Side-chain replacements in an antibody Fv against an Acidobacteriota protein

The target was the oxo-4-hydroxy-4-carboxy-5-ureidoimidazoline decarboxylase domain-containing protein from Acidobacteriota.

Target sequence: MYNSHVTKKRIYNKLAWLNELPREEAIYVFTECSGSQAWAEAMADARPFPMLEQLFTRAEEMANDTDFSQIEKRLAAVLER

Starting Fv, with heavy (HC) and light (LC) chains each numbered sequentially: VH: EVQLVQSGAEVKKPGASVKVSCKASGYTDTNGLDHWVRQAPGQGLEWIGGILLGYGGTYYRRKFQGRVTMTADTSTSTVYMELSSLRSEDTAVYYCARLGFFVYASDDDEDYWGQGTLVTVSS VL: DVQVTQSPSSLSASVGDRVTITCRSSQSFKYEYSVSGVSWYLHKPGKAPQLLIYDVYIRDSGVPDRFSGSGSGTDFTLTISSLQPEDFATYYCLQVFSMPLTFGQGTKVEIK

All structures and outcomes described here were predicted computationally, and none was tested by experiment.

(1) The HC L52H + HC Y104L variant showed reduced predicted binding and was set aside. In CDR-H2, His52 lay against target Pro48, as the leucine had. In CDR-H3, Tyr104 had packed against target Ala16 and hydrogen-bonded to Asn19, whereas Leu104 met target Pro50 instead. The leucine side chain cannot form that bond, a possible cost, although neither replacement was tested alone.

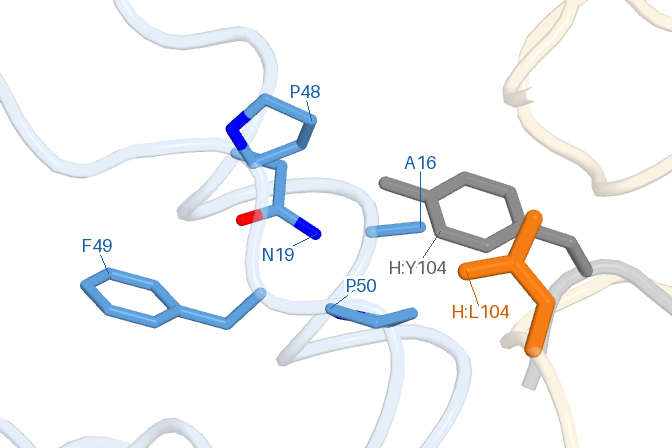
HC Y104L, with the old side chain in gray, the new one in orange, and target residues including Ala16, Asn19 and Pro50 in blue. In every panel, a dashed line is a polar contact in that particular model; only those that persist from model to model count as bonds in the text.

(2) Benchmarked against the starting design, the LC Y33L variant ranked higher for predicted binding and became the best design so far. In CDR-L1, Tyr33 had rested among target Ile11, Phe56, Ala76, Leu79 and Glu80, and leucine kept all but Ala76. This largely hydrophobic patch probably suited a fully nonpolar side chain better than one bearing a hydroxyl group, which is costly to bury without a partner.

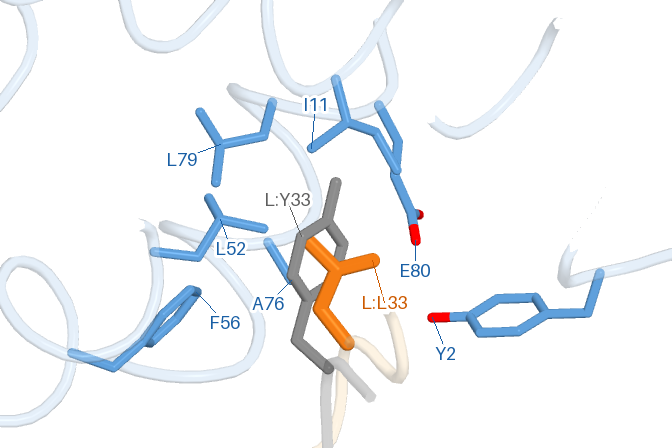
LC Y33L with target Ile11, Phe56, Ala76, Leu79 and Glu80.

(3) HC Y55F + HC F101I + LC D60A was of interest because it impaired predicted binding, and it was not kept. In CDR-H3, Phe101 had spanned target His5, Lys8, Lys9 and Tyr12, but isoleucine reached only Tyr12, and neighbouring loop contacts shifted. HC Phe55 exchanged target Glu20 for Asn19 while keeping Pro48, and LC position 60 made no lasting contact in either form. The loss of the ring at HC position 101 seemed the likeliest cause.

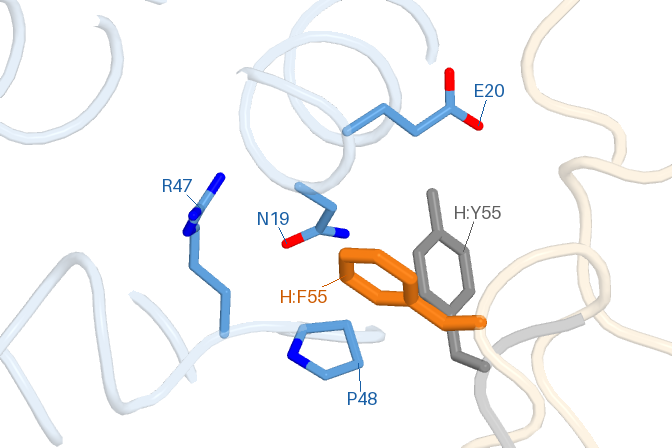
HC Y55F with target Asn19, Glu20 and Pro48.

(4) HC F102I + LC F29I + LC V35I + LC S98G seemed to diminish predicted affinity greatly and was discarded. In CDR-L1, Ile29 lost the packing that phenylalanine had made with target Leu52 and Glu53, while Ile35 traded target Leu52 for a backbone hydrogen bond to Lys8. LC Gly98 lacked the serine's bond to target Glu53. HC Ile102 left target Met51, and the adjacent HC Phe101 lost most of its packing. The damage was too widespread to assign to one replacement.

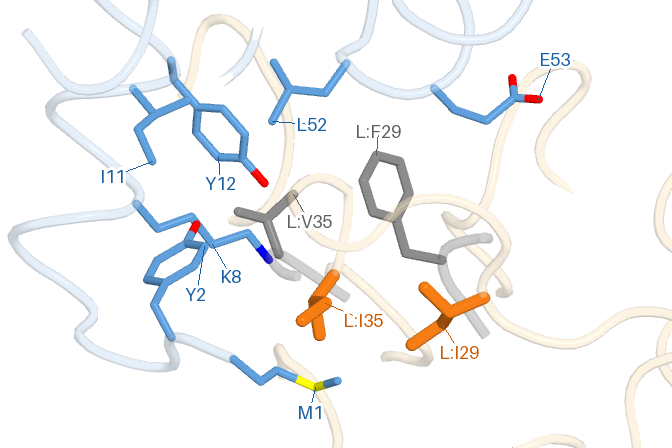
LC V35I + LC F29I with target Lys8, Tyr12, Leu52 and Glu53.

(5) Against the target, the HC Y55G + LC Y31I + LC L101F variant was predicted to perform far worse than the best design so far and was dropped. No reliable bound structure emerged, so only the former contacts could be examined. LC Tyr31 had packed against target Phe56, Thr57, Phe68 and Glu72 and hydrogen-bonded to Thr57 and Glu60, a dual role that isoleucine cannot fill. Removing the HC Tyr55 ring from target Glu20 and Pro48, or enlarging LC Leu101 beside target Met51, may also have contributed.

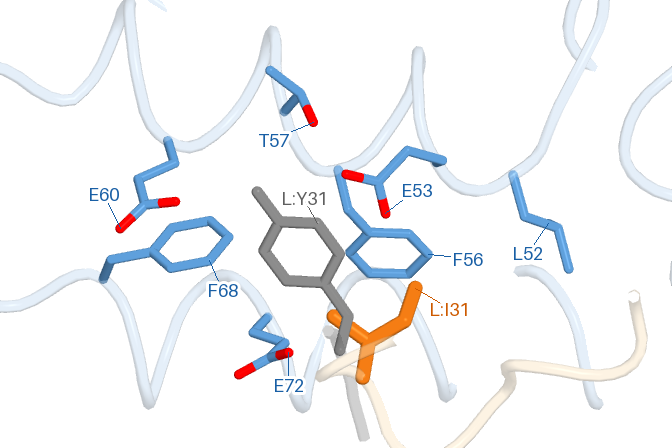
LC Y31I with target Phe56, Thr57, Glu60, Phe68 and Glu72.

(6) HC D109F + LC V35I + LC D55S left the Fv a far weaker predicted binder and was rejected. The complex could not be modelled with confidence. Previously, HC Asp109 had formed a salt bridge with target Lys9 and a hydrogen bond with His5, while LC Asp55 had paired with target Lys8. Removing both carboxylates from this basic stretch plausibly explained the decline, although LC V35I, beside target Leu52, could not be excluded.

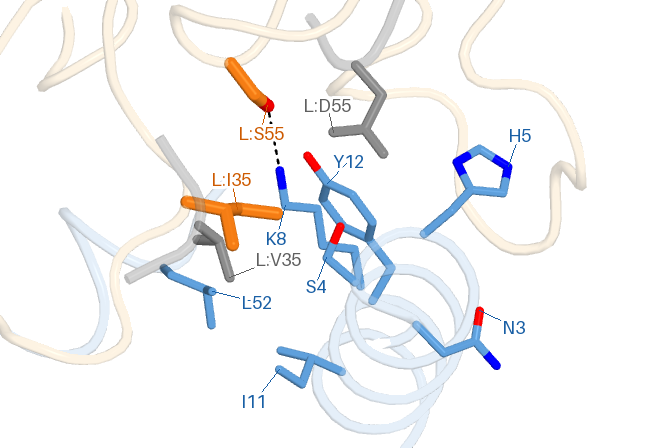
LC V35I + LC D55S with target His5, Lys8, Tyr12 and Leu52.

(7) The HC F101I variant showed reduced predicted binding and was not retained. Isolated from its partners in trial 3, isoleucine only grazed target Tyr12, where phenylalanine had covered His5, Lys8, Lys9 and Tyr12. HC Tyr104 also lost its bond to target Asn19, and LC Phe29 its packing against target Leu52 and Glu53. A short, branched side chain apparently could not substitute for a flat ring along this helix.

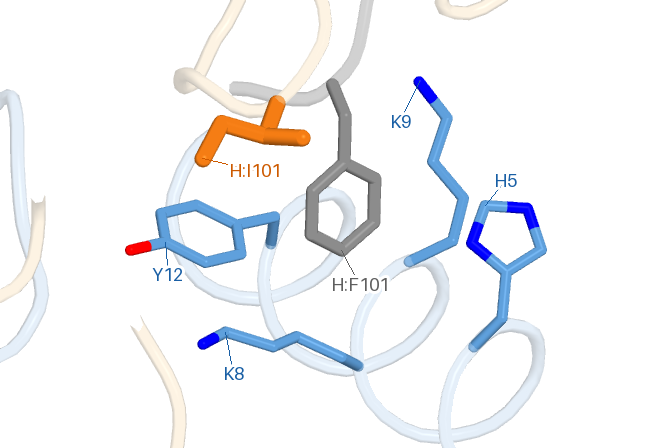
HC F101I with target His5, Lys8, Lys9 and Tyr12.

(8) Compared with the best design so far, the HC F101M variant ranked lower for predicted binding and was set aside. Methionine, though longer and more flexible than isoleucine, likewise only brushed target Tyr12, and the same HC Tyr104 and LC Phe29 contacts disappeared. Hydrophobicity alone therefore seemed insufficient. An aromatic face probably made a better partner for the target's histidine and tyrosine rings and its lysine side chains.

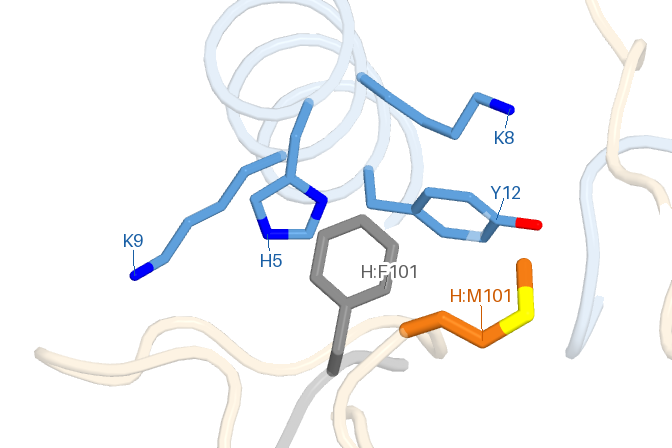
HC F101M with target His5, Lys8, Lys9 and Tyr12.

(9) HC N31I + LC Y31G + LC S98L + LC M99L merited attention because it severely impaired predicted binding. It gave no trustworthy bound structure and was discarded. The replacements removed side chains that had hydrogen-bonded to target glutamates: HC Asn31 to Glu20, LC Tyr31 to Glu60 and LC Ser98 to Glu53. Glycine also eliminated the tyrosine's broad packing surface. The resemblance to trial 5 implicated LC Tyr31 without isolating it.

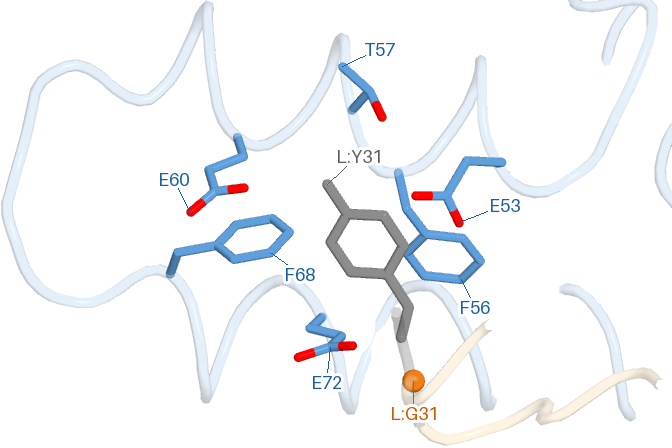
LC Y31G with target Phe56, Thr57, Glu60, Phe68 and Glu72.

(10) HC Y59I + LC S34N appeared to enhance predicted affinity, and both replacements were carried forward with LC Y33L. In CDR-H2, Ile59 sat against target Pro50, as tyrosine had. LC position 34 remained marginal, shifting from target Tyr2 and Asn3 toward Lys8. Elsewhere, LC Ile58 gained contact with target His5, but some other LC packing was lost. These contacts did not clearly explain the improvement.

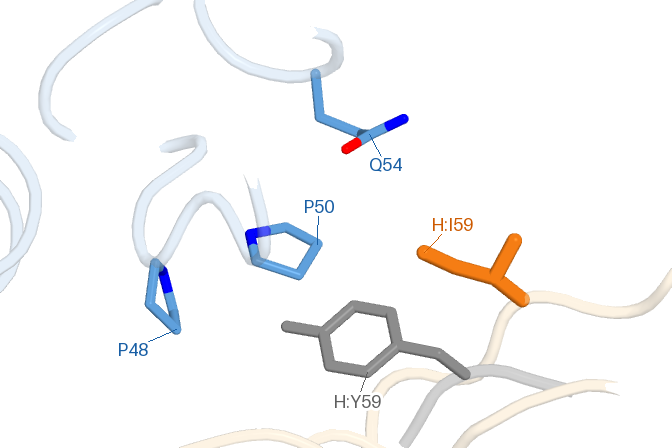
HC Y59I with target Pro48, Pro50 and Gln54.

(11) The HC Y55K + LC G37R + LC V56Y variant was predicted to perform worse against the target than the best design so far and was dropped. HC Lys55 preserved the contact with target Pro48, while neither LC Arg37 nor LC Tyr56 engaged the target steadily. HC Phe101 lost target Tyr12, and LC Ser36 lost its backbone bond to target Lys8. Added bulk and positive charge near that lysine may have been unfavorable.

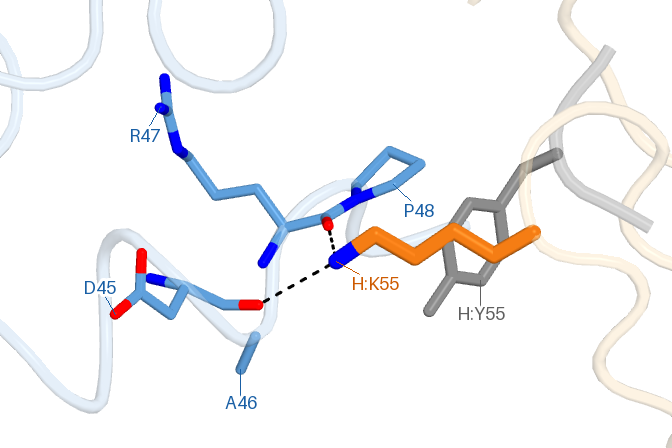
HC Y55K with target Asp45, Arg47 and Pro48.

(12) HC Y55F + LC F29Y + LC L33F + LC I58N left the Fv an about equally good predicted binder and was not adopted. LC Phe33 occupied the leucine's patch, adding target Leu79 and a backbone bond to Asn3, and HC Phe55 added target Asn19 and Glu20. Conversely, LC Tyr29 lost target Leu52, LC Asn58 lost target His5, and the salt bridge from LC Lys30 to target Glu60 disappeared. Gains and losses may have cancelled.

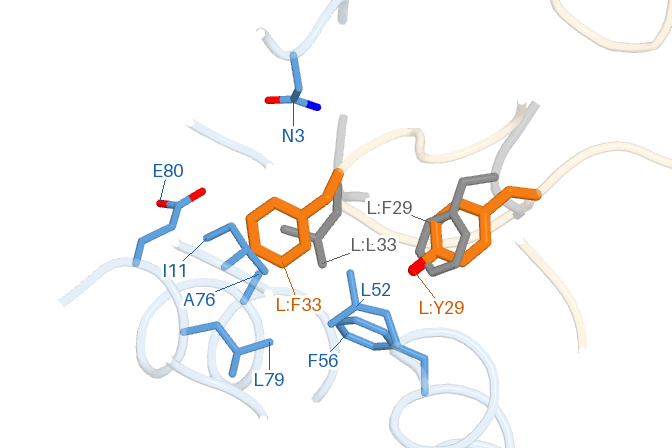
LC L33F + LC F29Y with target Asn3, Ile11, Leu52, Phe56 and Leu79.

(13) The HC Y55F + HC F102Y + LC F97W + LC M99L variant showed improved predicted binding and became the best design so far. In CDR-L3, Leu99 kept the methionine's contact with target Met51 and its backbone bond to Glu53, while also reaching Pro50 and Gln54. HC Phe55 added target Asn19 to Pro48. HC Tyr102 and LC Trp97, like their predecessors, made only glancing contact. Broader packing by LC Leu99 and HC Phe55 was a plausible explanation, but no individual contribution was resolved.

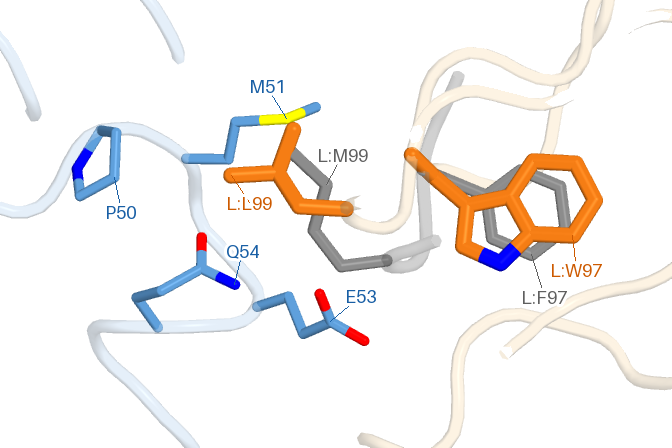
LC M99L + LC F97W with target Pro50, Met51, Glu53 and Gln54.

(14) Benchmarked against the best design so far, the HC G57T + HC I59Y + LC G37S variant ranked higher for predicted binding and took its place. HC Thr57 packed against target Pro48, where glycine had offered no steady contact, and LC Ser37 came lightly against target Lys8. HC position 59 returned to tyrosine and still met target Pro50. Small side chains in place of glycine may have filled gaps or steadied the loops, although their effect was not separated from the reversion.

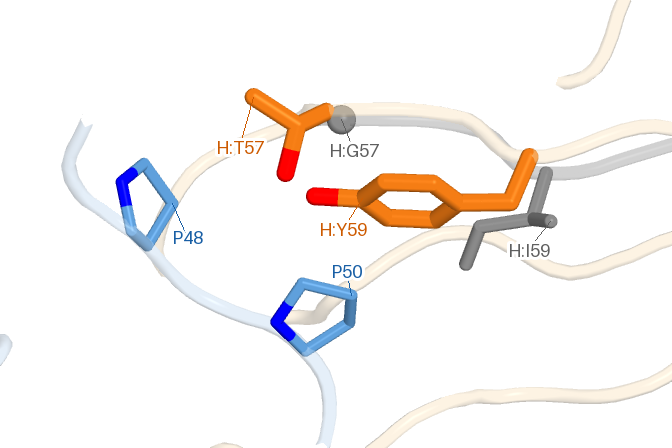
HC I59Y + HC G57T with target Pro48 and Pro50.

(15) LC V35A was informative because it left predicted binding about the same, and valine was retained. Valine had packed against target Leu52, whereas alanine only skimmed Leu52 and Tyr12, and LC Ser36 lost its backbone bond to target Lys8. These contacts apparently contributed little. The position thus tolerated a smaller side chain, while the larger isoleucine had appeared only in strongly unfavorable combinations.

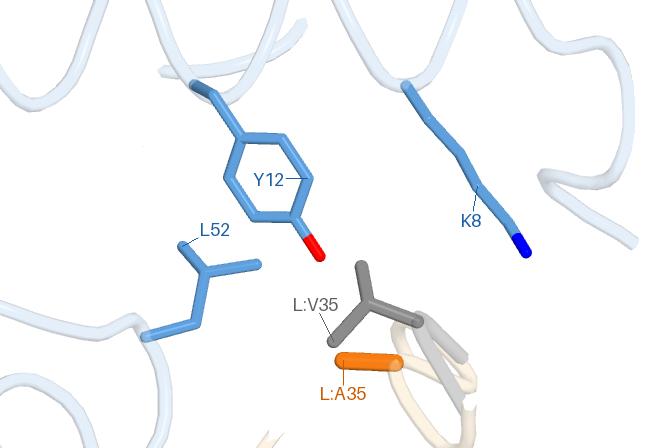
LC V35A with target Lys8, Tyr12 and Leu52.

(16) HC V103I + LC F29M + LC V96Y + LC L99N seemed to diminish predicted affinity sharply and was rejected. HC Ile103 packed more fully than valine against target Tyr12, Leu15, Ala16 and Pro50, and LC position 96 remained peripheral. However, LC Met29 lost target Leu52 and Glu53, and the polar LC Asn99 kept only target Met51. HC Thr57 and LC Tyr31 also lost packing. These losses probably outweighed the local gain.

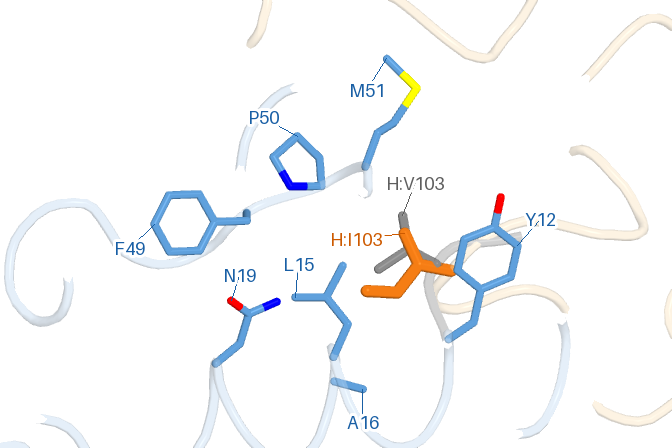
HC V103I with target Tyr12, Leu15, Ala16 and Pro50.

The best design overall came from trial 14 and ranked far above the start for predicted binding. It carried HC Y55F + HC G57T + HC F102Y + LC Y33L + LC S34N + LC G37S + LC F97W + LC M99L, and its interface was modelled with confidence.

Final sequence: VH: EVQLVQSGAEVKKPGASVKVSCKASGYTDTNGLDHWVRQAPGQGLEWIGGILLGFGTTYYRRKFQGRVTMTADTSTSTVYMELSSLRSEDTAVYYCARLGFYVYASDDDEDYWGQGTLVTVSS VL: DVQVTQSPSSLSASVGDRVTITCRSSQSFKYELNVSSVSWYLHKPGKAPQLLIYDVYIRDSGVPDRFSGSGSGTDFTLTISSLQPEDFATYYCLQVWSLPLTFGQGTKVEIK

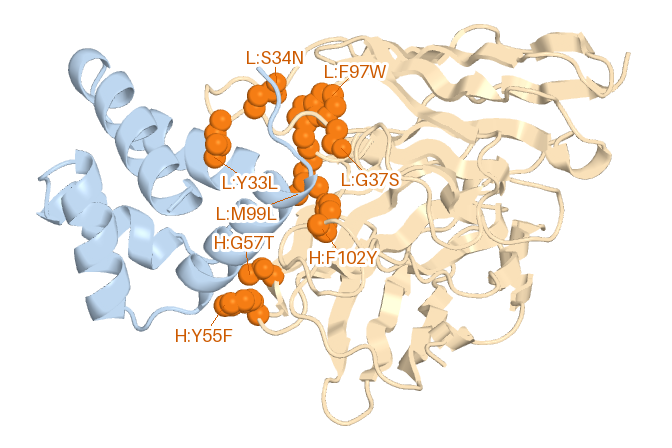
The whole final complex, with the target in pale blue, the binder in pale orange and the side chains that differ from the start as orange spheres.

Taken together, the predictions favored aromatic anchors: HC Phe101 along the target helix from His5 to Tyr12, LC Tyr31 against target Phe56 and Phe68 with a hydrogen bond to Glu60, and LC Phe29 against target Leu52 and Glu53. They favored nonpolar packing by LC Leu33 in the patch around target Ile11 and Leu79, and by LC Leu99 at target Pro50 and Met51, with HC Phe55 and Thr57 covering target Pro48. Aspartates at HC 109 and LC 55 complemented target Lys9 and Lys8. The predictions disfavored aliphatic replacements or glycine at the anchors, removal of those aspartates, a polar residue at LC 99, and added bulk or positive charge near target Lys8. Of these preferences, only those at HC 101 and LC 33 rested on single replacements; the others were inferred from combinations.